# Nanobody substitutions against a bacterial single-stranded DNA-binding protein

The target is the single-stranded DNA-binding protein from Bacteria: MRPVKKVSQKSGGKTMVSVNRVILAGNLASDPQLKETSNGKTLTTFPVAVNKQWRSQDGEKHKETAYFRIVVWNATAETCARYLKKGGAVLVEGRLQTRSYKNSDGQTQYITQVVGDQVTFLNKPSASRSSQDEEPAIM

The starting nanobody, with both chains numbered sequentially as shown: QVQLVESGGALVQPGGSLRLSCAASGFTIRTYLSRWYRQAPGKEREWVAGMNAKDGSTSYEDSVKGRFTISRDDARNTVYLQMNSLKPEDTAVYYCNVLGRESYWGQGTQVTVSS

Modelled complex:
């Protein structure tokens, strides 16, 4: 049996409690949108459809779909824009972010989106593995 | 065959103007995010300007705002950088880049601003 390492307790002054973590998997509902902000940062956005299926007590099948707006930045944005398409399967790990903007009436509006810290492609495309007899897309 | 070919780099005096061109072949440039970068001797490559594919909206690095203008001619499949009020600090090799499903780079064109 391996010895259990004793972990010393961290001491500190002021503690701020904060947890903001999102994990979801689903399929892109549309192609990614690659953009550059007015200050030159690269971002990509895409909606991810997450499905839930269940049976009601009478045996009838039901399906609900939720759509989550994903935002990824910089190198992750470029990778997503290059390799993802509508229908592509992804696992997204990130955090919720509320953004604000002014509508045409000057009122502040809020949107909530997922900032993707890591995106794992679940449809393993052959293009990164080899160029030989590789089909151009998974569609 | 895919290519990006920059042209228009030259030696120019401070306060002068140049227009750089980036001609694309083998793909349609308007479907890509188009960007200009520059690299001065001994420095890292830095972003200068960009144009979004969909709405054609533009963005600029702070030191070139008001002096440089990125534009695109879809009929010629070409992106431009109009550079006005040039300064010695603008001396660099200028690179064209496009980003979308692929990322392509040109080989660069030298701009030298010197009296």
């Amino acid at each position: 049996m391996r010895p259990v390492k004793k972990v010393s307790q961290k001491s500190g002054g002021k503690t701020m409690v904060s947890v903001n973590r999102v994990i979801l998997a689903g399929n892109l509902a549309s192609d990614p949108q690659l953009k550059e902000t007015s200050n030159g940062k690269t971002l990509t956005t895409f909606p991810v459809a997450v499905n839930k299926q269940w049976r009601s007590q009478d045996g009838e099948k039901h399906k609900e779909t939720a759509y989550f707006r994903i935002v990824v930045w910089n190198a992750t944005a470029e990778t997503c824009a290059r390799y993802l398409k509508k229908g592509g399967a992804v696992l997204v790990e990130g955090r919720l972010q509320t953004r604000s903007y002014k509508n045409s009436d000057g009122q502040t509006q809020y949107i909530t989106q997922v900032v993707g810290d890591q995106v794992t492609f679940l449809n393993k495309p052959s293009a990164s593995r080899s160029s030989q007899d590789e089909e151009p897309a998974i569609m | 065959q895919v290519q990006l070919v920059e042209s228009g780099g030259a030696l120019v005096q401070p306060g002068g103007s140049l227009r750089l061109s980036c001609a694309a072949s083998g793909f349609t440039i308007r479907t890509y995010l188009s960007r200009w970068y520059r690299q001065a001797p001994g420095k890292e490559r830095e972003w200068v300007a960009g144009m979004n594919a969909k709405d054609g909206s533009t963005s600029y690095e702070d030191s070139v705002k008001g002096r440089f203008t990125i534009s695109r001619d879809d009929a010629r499949n070409t992106v431009y950088l109009q550079m006005n009020s040039l300064k010695p600090e603008d001396t660099a090799v200028y690179y064209c880049n496009v980003l979308g499903r692929e990322s392509y780079w040109g080989q660069g064109t030298q701009v030298t601003v010197s009296s």

Structures and binding outcomes alike are computed here; none has been measured.

## CDR3 at R101 and G100

The first design carries R101→Y in CDR3. In the starting nanobody, R101 hydrogen-bonds to the backbone of the target's R82 and L84, although its positive charge lies close to that of the target's K85. The substitution is predicted to be deleterious, so the starting nanobody remains the current lead. The model gives no reliable placement for Y101. A likely reason is that an aromatic ring with a single hydroxyl does not replace arginine's several hydrogen-bonding groups.

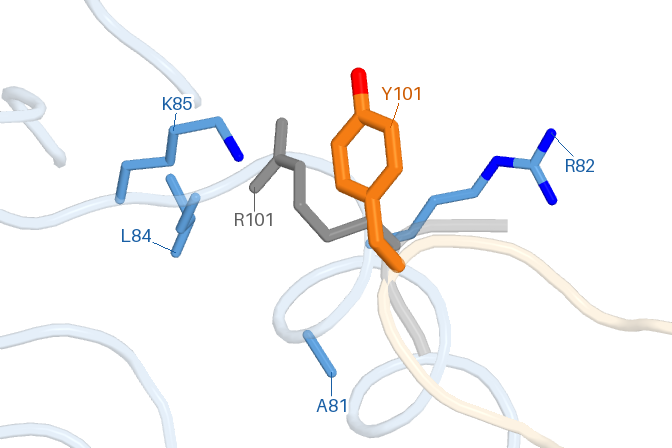
R101→Y near target residues A81, R82, L84 and K85, with the old side chain gray, the new one orange and the target's residues blue. Here and below, any dashes link polar atoms that lie close in one sampled model; the discussion ignores those that don't recur across predictions.

The next design changes the neighboring CDR3 residue, G100→W. G100 has no side chain and makes only slight contact with the target's L34, A81 and R82. The change is predicted to be harmful, and the lead stays as it was. W100 has no dependable position in the model, perhaps because so large a side chain is hard to fit where glycine had none.

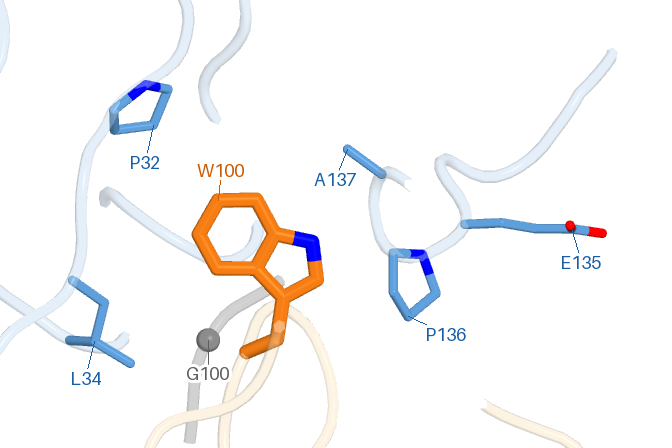
G100→W, shown with target residues P32, L34, E135, P136 and A137.

R101→M returns to the arginine that hydrogen-bonds to the backbone of R82 and L84 on the target. This substitution removes the positive charge near K85 while keeping a long, flexible side chain. It is predicted to be deleterious, and the current lead is unchanged. M101 is not placed with confidence. Methionine cannot donate the hydrogen bonds that arginine can, which probably outweighs any relief from the like charges.

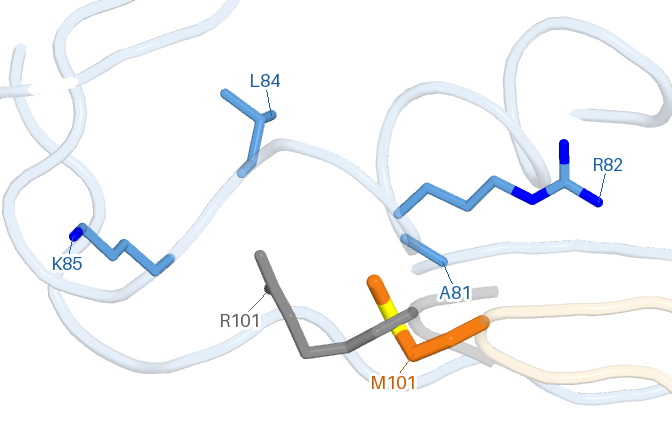
R101→M beside target residues A81, R82, L84 and K85.

At G100, with its light contacts to the target's L34, A81 and R82, the following design has G100→I. This puts a branched, greasy side chain where there was none. The outcome is predicted to be harmful, leaving the starting nanobody in the lead. The model does not settle on a position for I100, so its contacts explain little; added bulk is one plausible cause.

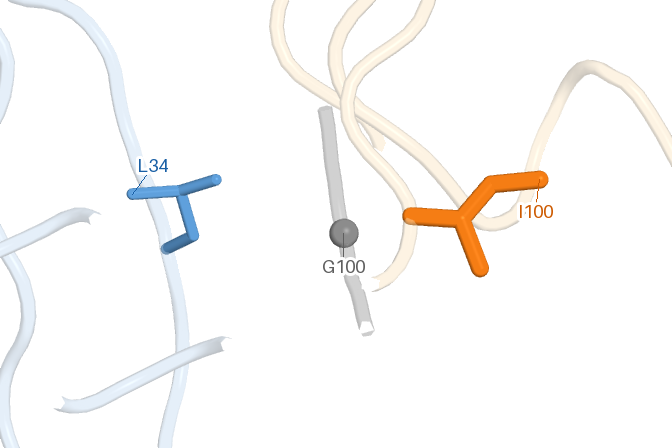
G100→I and target residue L34.

## CDR1 and CDR3 around L34, E36 and E78

In CDR1, L33 packs against the target's L34 and E36. L33→H swaps this greasy side chain for a more polar ring. The design is predicted to be deleterious and is not carried forward. H33 lacks a trustworthy placement, but the loss of a hydrophobic partner for L34 is a reasonable explanation.

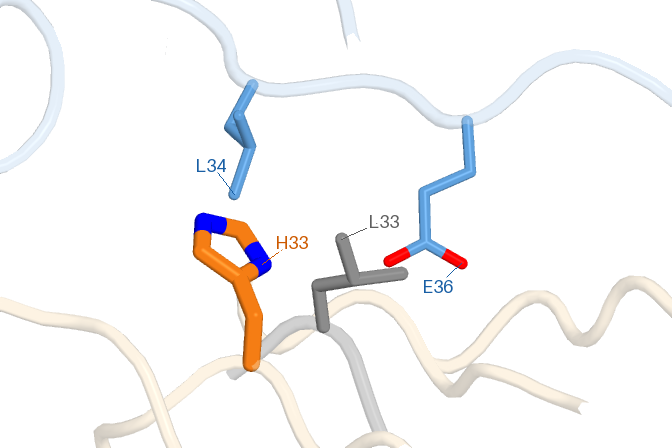
L33→H near target residues L34 and E36.

L99 in CDR3 also packs on the target's L34, and on E78 as well. L99→E replaces it with an acid. This is predicted to be harmful, and the current lead holds. The model offers no firm position for E99. A negative charge probably suits neither the greasy L34 nor the acidic E78, even with the basic R82 in the area.

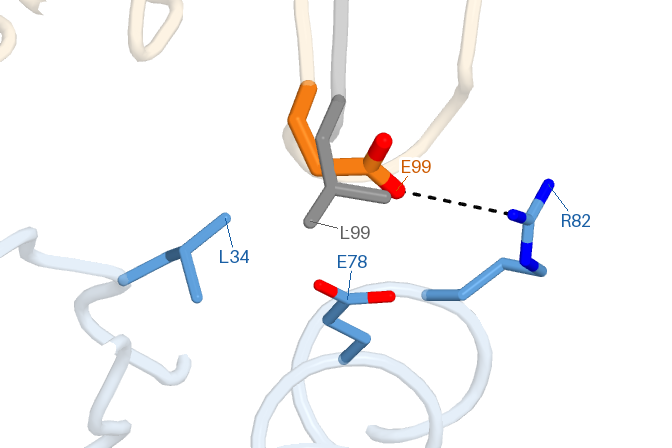
L99→E with target residues L34, E78 and R82.

R35→T falls in CDR1, where the arginine packs on the target's E36 and forms a salt bridge with E78. Threonine is shorter and uncharged. The substitution is predicted to be deleterious, so the starting nanobody still leads. T35 has no reliable pose, but it cannot form a salt bridge, and losing the positive charge beside two acids likely costs binding.

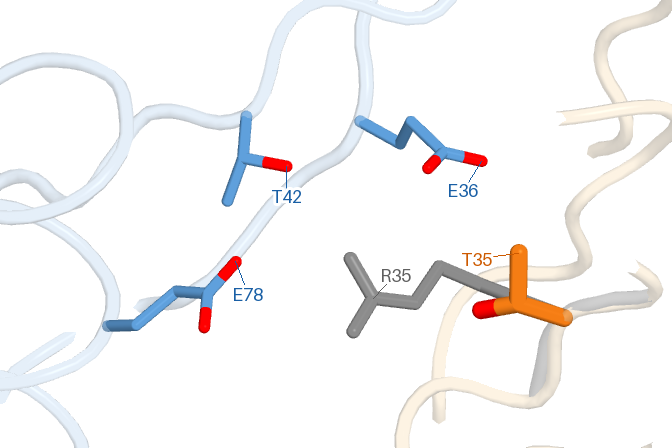
R35→T, with the variant laid onto the earlier design's pose, near target residues E36, T42 and E78.

G100→A is the smallest side chain that can be added at this CDR3 position, where glycine lightly touches the target's L34, A81 and R82. The design is predicted to be harmful and is set aside. A100 is not confidently positioned. Since tryptophan, isoleucine and alanine all fare worse, the position may depend on having no side chain at all, though the contacts do not show why.

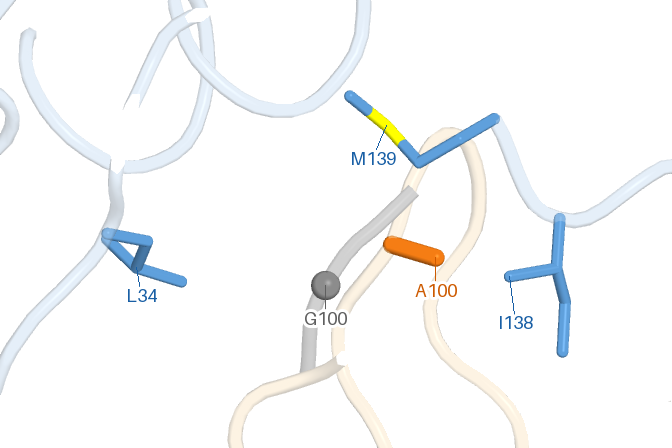
G100→A alongside target residues L34, I138 and M139.

## CDR2 at K54 and S57

K54→D reverses a charge in CDR2. The original lysine makes no steady contact with the target. The substitution is predicted to be beneficial, and this design becomes the current lead. D54 forms a salt bridge with the target's K35. The likely reason is simple: a negative charge attracts the basic K35, whereas lysine would repel it.

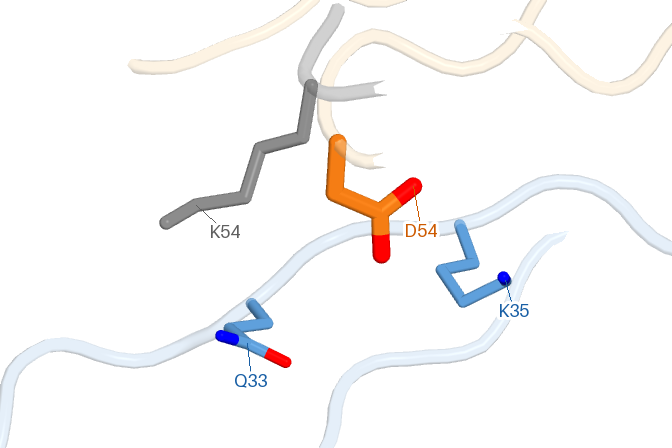
K54→D near target residues Q33 and K35.

With D54 in place, S57→G trims another CDR2 residue, a serine that has only a glancing contact with the target's K35. The change is predicted to be deleterious, so the lead with D54 stands. G57 is without a confident placement, and such a small original contact does not account for the result.

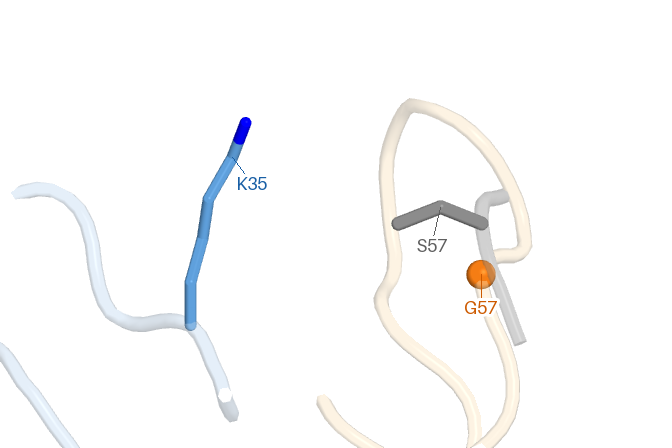
S57→G and target residue K35.

## CDR1 and CDR2 along the strand at K35 and E36

L33→I is made on the D54 lead, exchanging one greasy CDR1 side chain for another of the same size but different branching. The leucine packs on the target's L34 and E36. The substitution is predicted to be helpful and becomes part of the new current lead. I33 still packs on L34 and E36 and now reaches K35 too, while S59 of the binder loses its hydrogen bond to E36. The wider hydrophobic packing may outweigh that loss.

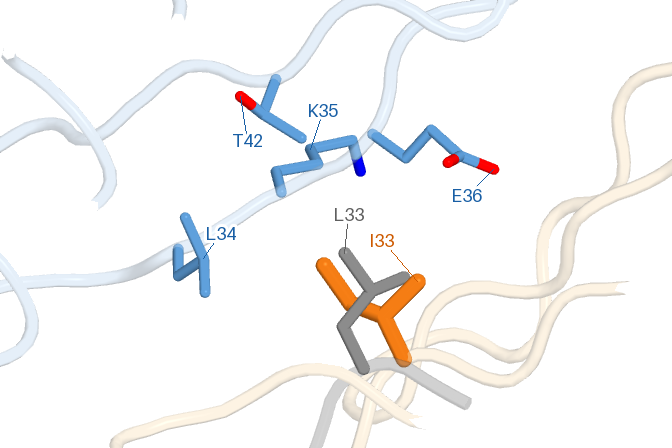
L33→I with target residues L34, K35, E36 and T42.

N52 in CDR2 packs on the target's K35 and E36, and its side chain hydrogen-bonds to the backbone of E36. N52→L removes that polar group. The design is predicted to be strongly deleterious, and the lead with I33 and D54 is kept. No dependable pose is found for L52, but leucine's side chain cannot form the hydrogen bond, which fits so large a loss.

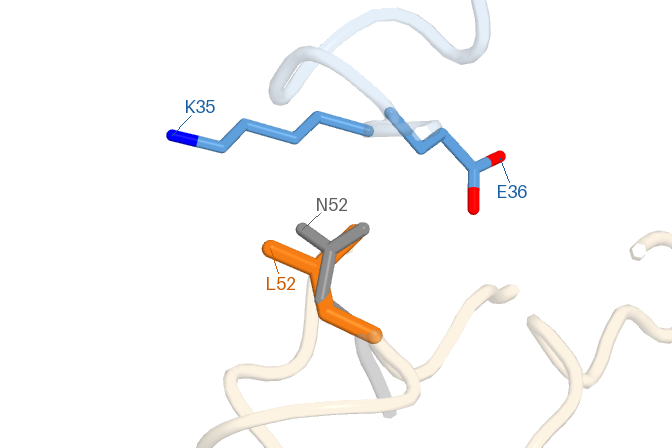
N52→L beside target residues K35 and E36.

S59→A, also in CDR2, removes a hydroxyl. In the current lead, S59 hydrogen-bonds to the backbone of the target's T37 and packs on S38. The substitution is predicted to be neutral, and the lead does not change. A59 keeps its packing on S38 but loses the hydrogen bond, which suggests that this bond contributes little overall.

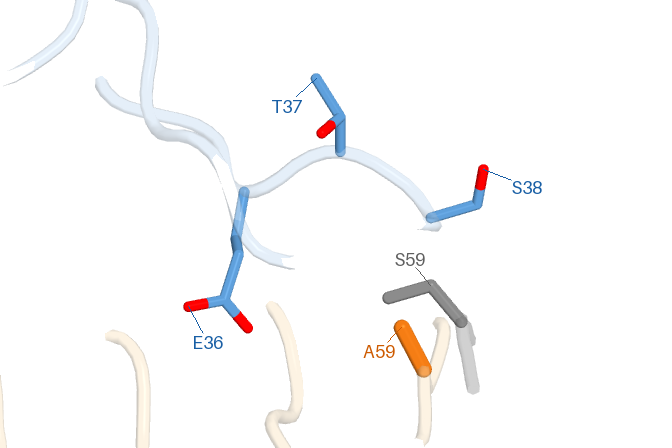
S59→A near target residues E36, T37 and S38.

## CDR3 at R101 and CDR2 at S59 and N52

R101→A cuts the CDR3 arginine back to a single methyl group. In the current lead, R101 hydrogen-bonds to the backbone of the target's R82 and sits close to the like-charged K85. The change is predicted to be harmful, and the lead is retained. A101 is left with a faint contact to R82. As with tyrosine and methionine, the arginine's hydrogen-bonding ability is probably what is missed.

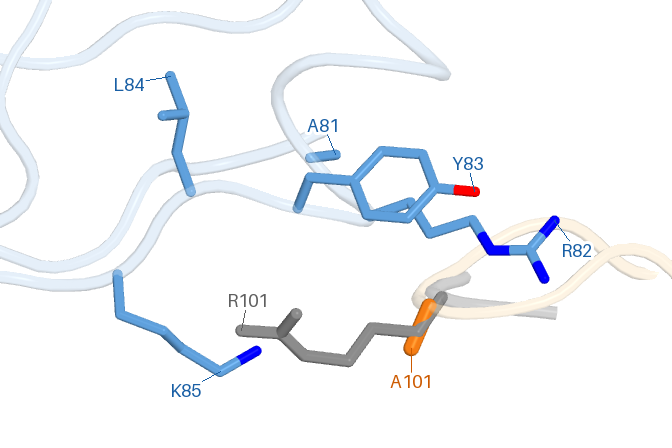
R101→A with target residues A81, R82, Y83, L84 and K85.

S59→G takes away the whole side chain that hydrogen-bonds to the backbone of T37 and packs on S38 of the target. The design is predicted to be strongly beneficial and becomes the current lead, now with I33, D54 and G59. G59 itself only grazes S38, but the neighboring Y60 gains a backbone-to-backbone hydrogen bond with S38. Alanine at this position was neutral, so losing the serine's bond is not the likely benefit; glycine's smaller size or greater flexibility may let the backbones pair.

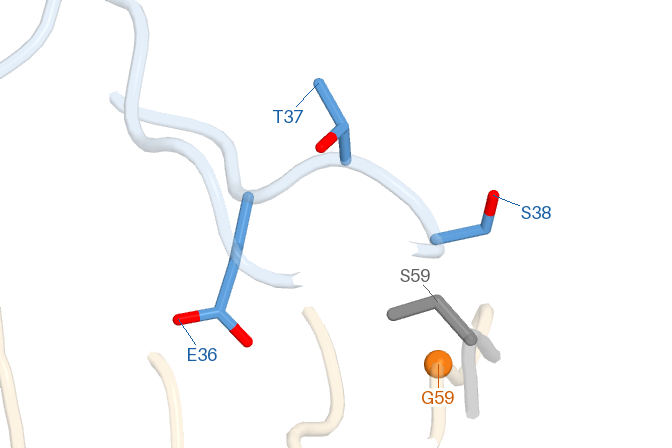
S59→G and target residues E36, T37 and S38.

N52→Y places a large aromatic side chain in CDR2, where N52 packs on the target's K35 and E36 and hydrogen-bonds to the backbone of E36. It is predicted to be strongly deleterious, so the lead is unchanged. Y52 has no trustworthy position. Tyrosine retains a polar group, but its bulk probably prevents it from standing in for the compact asparagine.

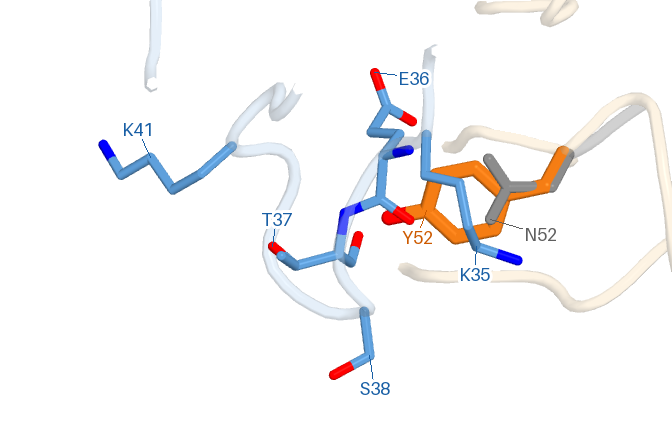
N52→Y, with the variant laid onto the earlier design's pose, near target residues K35, E36, T37, S38 and K41.

The overall best design is therefore the starting nanobody with L33→I + K54→D + S59→G, predicted to be far better than the start, with moderate confidence in its modelled interface: QVQLVESGGALVQPGGSLRLSCAASGFTIRTYISRWYRQAPGKEREWVAGMNADDGSTGYEDSVKGRFTISRDDARNTVYLQMNSLKPEDTAVYYCNVLGRESYWGQGTQVTVSS

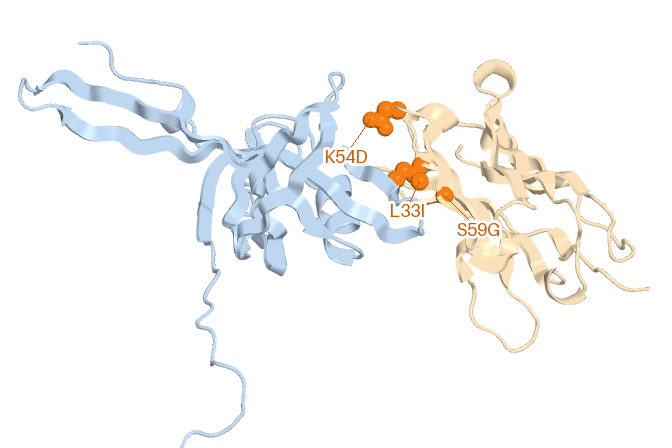
The whole final complex, with the target pale blue, the binder pale orange and the side chains that differ from the start as orange spheres.

## What this target wants from a binder

The predictions favor a binder that matches the target's strand from L34 to S38 and also grips the helix and loop from E78 to K85.

On the strand, position 33 favors a greasy side chain, with isoleucine ahead of leucine and histidine worse than leucine. Position 52 favors a compact polar asparagine; both leucine and tyrosine are predicted to cost a great deal. An acid in CDR2 suits the basic K35. D54 makes that salt bridge when introduced, but in the final model the neighboring D55 makes it, so the exact pairing is uncertain. At position 59, glycine is favored over serine and alanine, alongside a backbone hydrogen bond from Y60 to S38.

Toward the helix, R35 suits the acidic E36 and E78, pairing with E78 in the starting model and E36 in the final one. L99 packs on L34 and E78, where an acid is disfavored. R101 appears valuable for its hydrogen bonds to the target's backbone, since tyrosine, methionine and alanine all fall short despite the nearby K85. G100 is best left without a side chain, and S57 is best kept, though the contacts explain neither preference well. W47, which bonds to E36, and E102, which pairs with R82, also belong to the final interface, but no substitution tests them.

The predictions therefore advise against bulk at positions 52 and 100, against losing the charge at 35 or 101, and against placing polar or acidic groups where the binder meets L34.